The target is a DUF2218 domain-containing protein from Chloroflexota, or possibly one domain of it, and the binder is a helical minibinder of 92 residues.

Target sequence: METNVLTAEATVATANASKIMKWLCGHFKMKVPAEYNDVSGHVNFPFGVCTMTATDTALLIRVQAPDAESFERVKLVVSDHLERFGRKEALTVVWQN

Starting binder: MTAEELIEAVRSARTKEEADAALRAILEEMRRLLARIEASGSRQDMRDYLRLADFAFEFLRENPDLPDGDEIMDALVAIQGDKGREIYEALQ

The two are predicted to dock like this:
């Protein structure tokens, strides 16, 4: 039986993980349900879910979606926005399945 | 100033200090619009609020070398809270 949930993870090295996460979540919160604090974030898109954990050295990201189209969409939306908010540090997101 | 005029002030800024000041003016207008929306529920004020918020997030993301950019971004996030989503949903 195929799983109904596709997942991917990324680790983004940054000393500013909490700040970047809060900017990202705060931005998304304008249009979708999102909750966050200094150390964790959770965003509910119509096409998937993104959870984040901020450490002193990295932002840890997990995305999940119910099908391949939604999965590619949630990965793109999260990576595009994160890389734009992290432009000063030239942050990049590399997804690991 | 209108939302359009505030956005143009940021776009036409010739120095980082001018852009900084113009962005802070956008934040002040967003605060004022929130008060007006709460008082009257004007749909035009709601549209102006969202337009300014979208522009400010975009400009700050695309211009990481502003001297007070992080501070302005923090303030923008704080103004938003849940209010942006409430306004967005109200216009749907």
């Amino acid at each position: 039986m195929e799983t109904n949930v596709l997942t991917a993870e990324a680790t983004v090295a940054t000393a500013n993980a909490s700040k970047i996460m809060k900017w990202l979540c705060g931005h998304f919160k304008m249009k979708v349900p999102a909750e966050y604090n200094d150390v964790s974030g959770h965003v509910n898109f119509p096409f998937g879910v993104c959870t984040m954990t901020a450490t002193d050295t990295a932002l840890l990201i997990r995305v999940q979606a119910p099908d391949a189209e939604s999965f590619e969409r949630v990965k793109l939306v999260v990576s595009d926005h994160l890389e734009r908010f992290g432009r000063k540090e030239a942050l990049t997101v590399v997804w690991q399945n | 100033m209108t939302a359009e005029e505030l956005i143009e002030a940021v776009r036409s800024a010739r120095t980082k200090e001018e852009a900084d000041a113009a962005l802070r003016a956008i934040l002040e207008e967003m605060r004022r619009l929130l008060a007006r929306i709460e008082a009257s529920g004007s749909r035009q004020d709601m549209r102006d609020y969202l337009r300014l918020a979208d522009f400010a997030f975009e400009f700050l993301r695309e211009n990481p070398d502003l001297p007070d950019g992080d501070e302005i971004m923090d303030a923008l996030v704080a103004i938003q809270g849940d209010k942006g989503r409430e306004i967005y949903e109200a216009l749907q």

The site is mostly helical. The target's K19, K22, K29, K31, R84, R87 and K88 supply positive charge around W23, G26, H27, M30, H81 and F85, with V32 and P33 in a loop and Y36 on a strand. All structures and binding effects here are computed estimates that only experiments could confirm.

Each step changes the running best, initially the starting binder, and is compared with it. Changes always name binder residues.

Problem: Could you check whether R61→D gives the target a stronger predicted partner?

Solution: No, a weaker one. On binder helix 3, R61 hydrogen-bonds to the target's H27 and rests against its F85 and like-charged R84. Aspartate forms a salt bridge with R84 but loses the other two, while binder E62 loses both its salt bridges. These losses probably outweigh the better charge match.

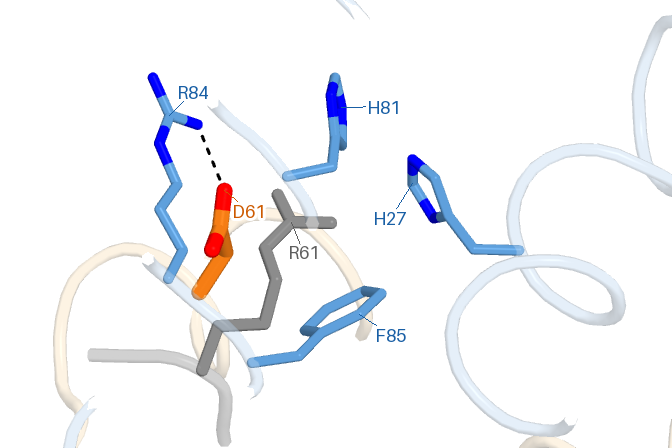
R61→D beside the target's H27, H81, R84 and F85, with the old side chain gray, the new one orange and target residues blue. Dashes in these pictures mark polar contacts in a single prediction; the discussion ignores those that don't recur across predictions.

Problem: What is E58→S + M73→Q + D82→T likely to do to binding?

Solution: Likely diminish it greatly. Binder E58 and D82 originally pair with the target's R84 and K29, while M73, on helix 4, lies against its W23 and F85. The variant cannot be placed reliably on the target. Removing two acids and a hydrophobic contact could explain this, but no single change can be blamed.

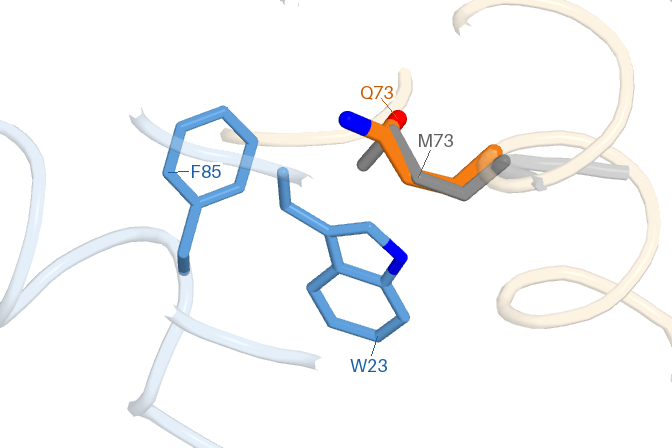
M73→Q with the target's W23 and F85.

Problem: Is the E28→D + D54→E + R85→F variant predicted to bind more strongly?

Solution: Yes, it appears to. Binder position 28 has no lasting target contact either way. The longer E54 reaches the target's M30 and forms a salt bridge with its K31. On helix 5, the new phenylalanine covers the target's K29, K31, V32 and P33, and the backbone hydrogen bond shifts from M30 to K29. Added acid reach and one less positive charge plausibly suit this basic patch, though their effects cannot be separated. All three changes enter the running best.

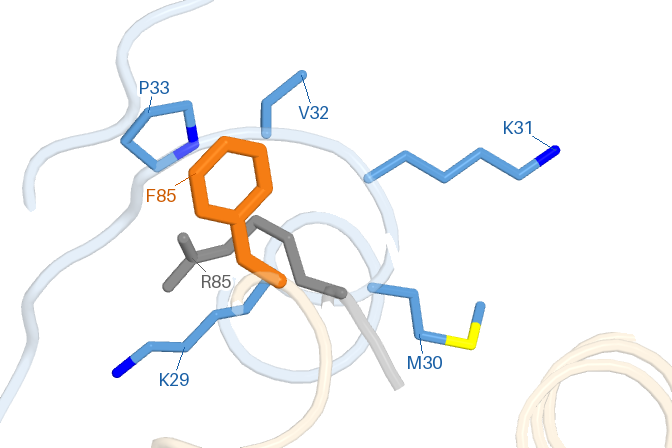
R85→F with the target's K29, M30, K31, V32 and P33.

Problem: Determine whether predicted binding rises after F85→Y.

Solution: No, it stays about flat. Tyrosine keeps the same backbone bond and the same contacts with the target's K29, K31, V32 and P33. Its hydroxyl finds no evident partner, and the binder retains phenylalanine.

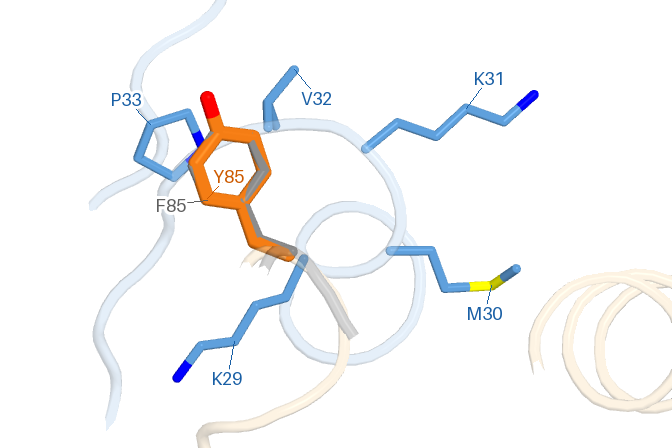
F85→Y with the target's K29, M30, K31, V32 and P33.

Problem: Is modelled binding worse or better with R61→E?

Solution: Neither; it is essentially unchanged. Glutamate pairs with the target's R84 and, unlike aspartate, still reaches its F85. However, the hydrogen bond to target H27 disappears, and binder E62 loses its own bridge to R84. The two acids may simply compete for one partner.

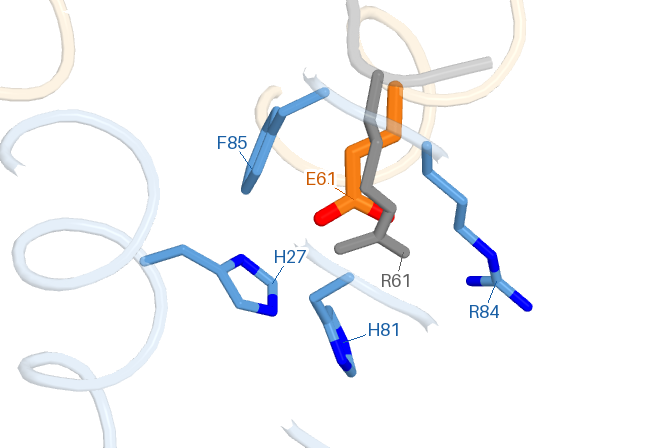
R61→E with the target's H27, H81, R84 and F85.

Problem: Does R61→E + G81→D + D82→W give the target a stronger predicted partner?

Solution: No, an equivalent one. Binder E61 again pairs with target R84, while E62 loses both salt bridges. In the binder's loop, D81 takes over the bridge to target K29 and contacts target Y36, whereas W82 finds no stable partner. Gains and losses seem to cancel.

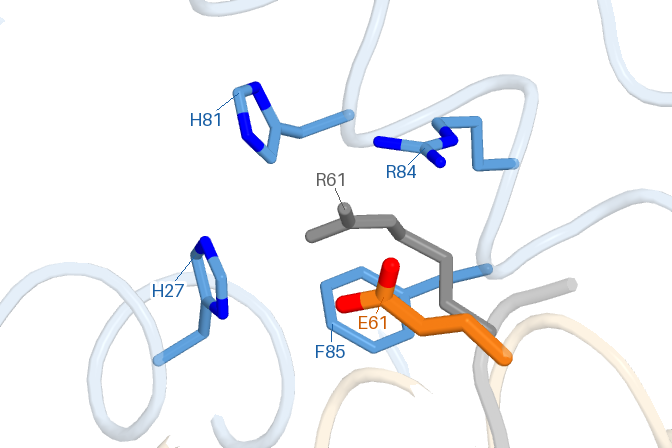
R61→E, one of this step's changes, with the target's H27, H81, R84 and F85.

Problem: What is E62→K likely to do to binding?

Solution: Likely diminish it. Binder E62, on helix 3, forms salt bridges with the target's R84 and R87, plus a backbone hydrogen bond with R87. Lysine keeps none of these, and the arginines probably repel it.

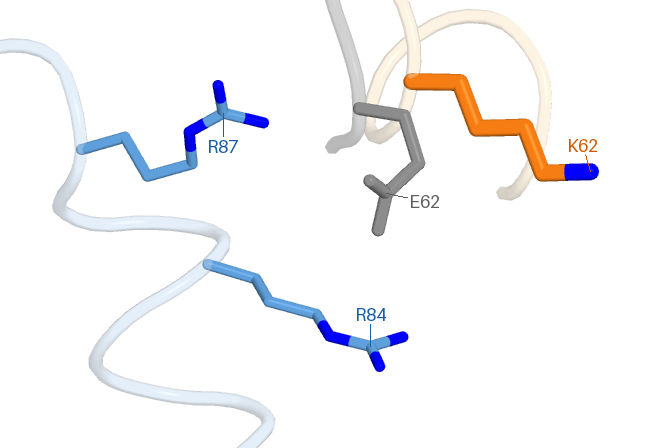
E62→K with the target's R84 and R87.

Problem: Is the E54→V + R61→Q + D74→L variant predicted to bind more strongly?

Solution: No, it appears weaker. Valine keeps the target's M30 but cannot pair with its K31. Glutamine keeps target F85 but loses the bond to H27. Leucine replaces a hydrogen bond to target W23 with nonpolar contacts to W23 and K19. Binder E62 also loses its salt bridges, so the combined loss of polar contacts may be responsible.

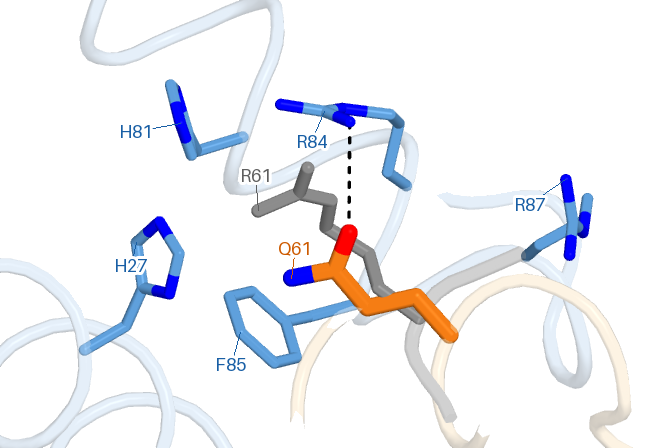
R61→Q with the target's H27, H81, R84, F85 and R87.

Problem: Determine whether predicted binding rises after F57→Q.

Solution: No, it falls sharply. From helix 3, the binder's F57 spans the target's G26, H27, M30 and F85. Glutamine hydrogen-bonds to H27 and still touches M30, but loses G26 and F85. One polar bond apparently cannot replace a broad ring in this largely nonpolar spot.

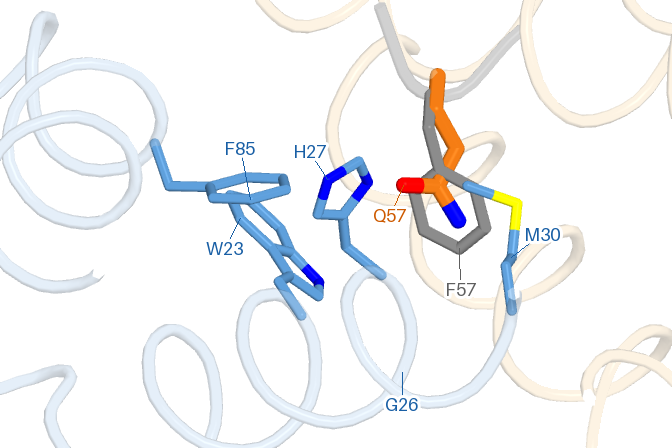
F57→Q with the target's W23, G26, H27, M30 and F85.

Problem: Is modelled binding worse or better with Q80→R?

Solution: Much worse. Binder Q80, on helix 4, only grazes the target's G26, K29 and M30. Arginine adds a hydrogen bond to the K29 backbone and leans on M30, so the contacts alone do not explain the drop. Positive charge near the target's K29 and K31 is a possible cause.

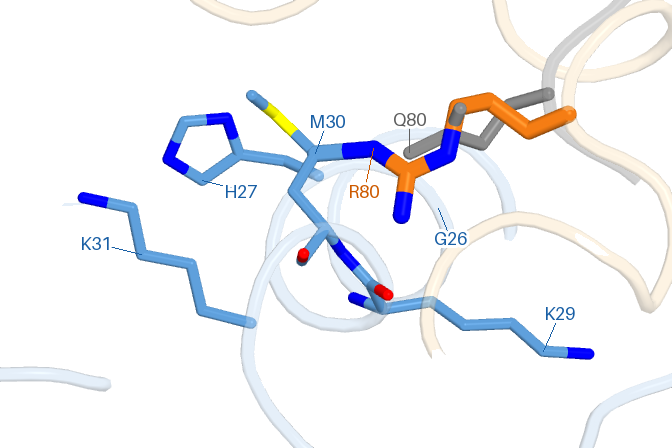
Q80→R with the target's G26, H27, K29, M30 and K31.

Problem: Could you check whether P64→K makes a stronger predicted partner?

Solution: No, a weaker one. Binder P64 sits in the loop after helix 3, against the target's K88. Lysine lies against target R87 instead. It brings like charges together and removes proline's rigidity, either of which could hurt.

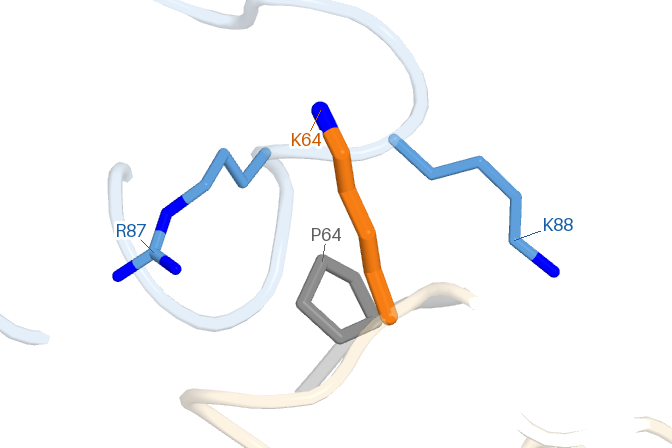
P64→K with the target's R87 and K88.

Problem: What is E62→L likely to do to binding?

Solution: Likely diminish it. Leucine only brushes the target's R87, giving up the salt bridges to R84 and R87. Since a neutral side chain also does worse here, the acid itself seems valuable.

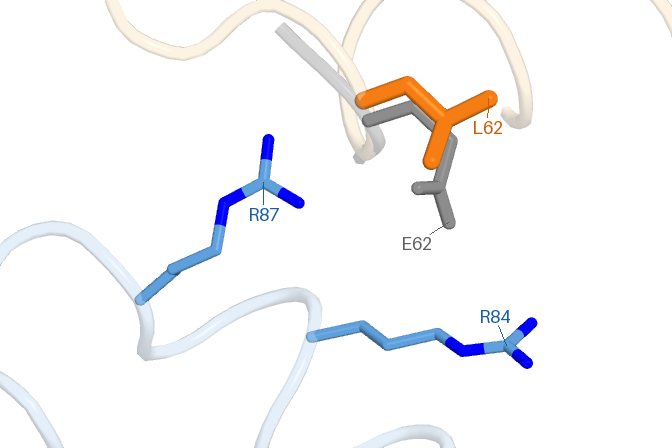
E62→L with the target's R84 and R87.

Problem: Is the E62→D variant predicted to bind more strongly?

Solution: Yes, it appears to. Aspartate keeps the salt bridge to target R84 and the backbone bond with R87, though not the R87 bridge in this model. Elsewhere, binder A53 replaces E54 against target M30, and Q80 bonds to the backbone of target G26. The shorter acid may let the helices settle more favorably. D62 joins the running best.

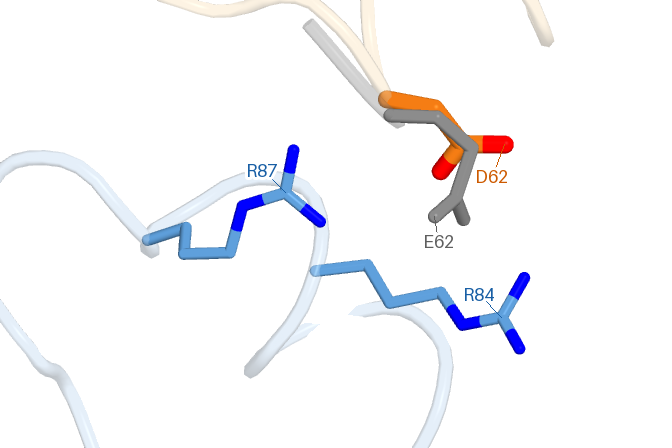
E62→D with the target's R84 and R87.

Problem: Determine whether predicted binding rises after R61→M.

Solution: Yes, it rises. Arginine holds a positive charge beside the target's R84, whereas methionine nestles against its H27, H81, R84 and F85. Binder E58 also regains a salt bridge with R84. A flexible nonpolar chain probably fills this space while leaving R84 to the neighboring acids. M61 is carried forward.

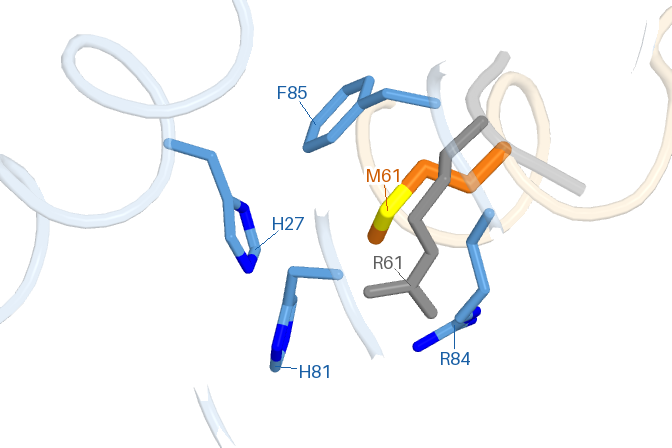
R61→M with the target's H27, H81, R84 and F85.

Problem: Is modelled binding worse or better with A53→V + G84→T + F85→R?

Solution: Neither; it is about the same. Binder V53 and T84 both touch the target's M30. Arginine also reaches M30 and keeps target K31 and V32, but loses K29 and P33. Extra contact around M30 may offset those losses, and the changes are not kept.

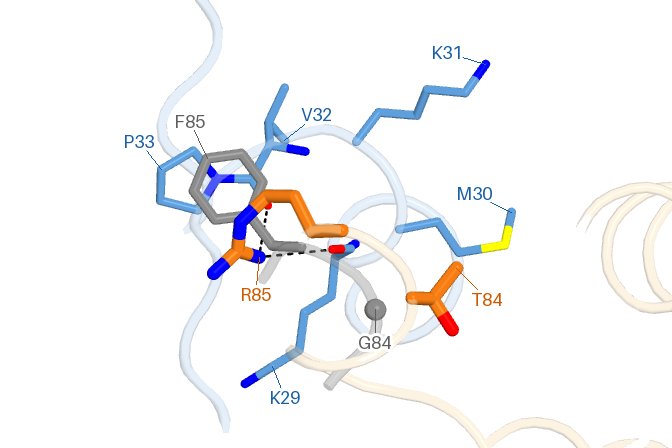
F85→R and G84→T with the target's K29, M30, K31, V32 and P33.

Problem: Does Q80→Y give the target a stronger predicted partner?

Solution: No, a comparable one. Tyrosine still touches the target's M30 and hydrogen-bonds to its backbone instead of that of G26, while a few other contacts are lost. Tolerance of this large ring suggests that arginine's difficulty here is charge more than size.

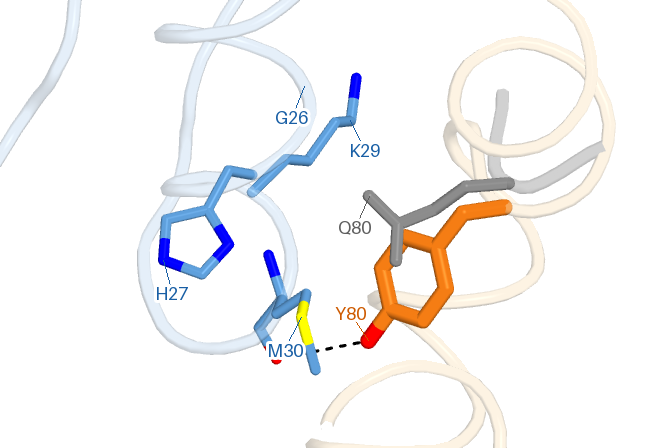
Q80→Y with the target's G26, H27, K29 and M30.

The best design overall carries E28→D + D54→E + R61→M + E62→D + R85→F. It is predicted to bind far better than the start, with a confidently modelled interface.

Final binder: MTAEELIEAVRSARTKEEADAALRAILDEMRRLLARIEASGSRQDMRDYLRLAEFAFEFLMDNPDLPDGDEIMDALVAIQGDKGFEIYEALQ

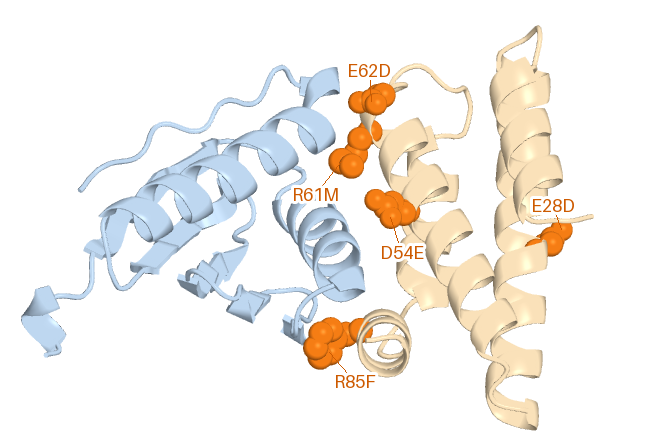
The final complex, with the target pale blue, the binder pale orange and side chains that differ from the start as orange spheres.

For this target, the predictions favor a nonpolar center bordered by acids. The center wants a broad ring at binder position 57 and methionine at 61, against the target's H27 and F85. Binder M73 and V77 cover target W23, although neither is tested alone.

At the border, binder position 62 favors an acid, preferably aspartate, facing the target's R84 and R87. Binder E54, E58, D70 and D82 pair with the target's K31, R84, K19/K88 and K29, respectively, though their individual worth is unresolved. Binder position 85 accepts phenylalanine or tyrosine over the target's K29–P33 stretch, and position 80 accepts glutamine or tyrosine.

The predictions argue against positive charge at binder positions 62, 64 and 80, leucine at 62, aspartate at 61, glutamine at 57, and removing several interface contacts at once.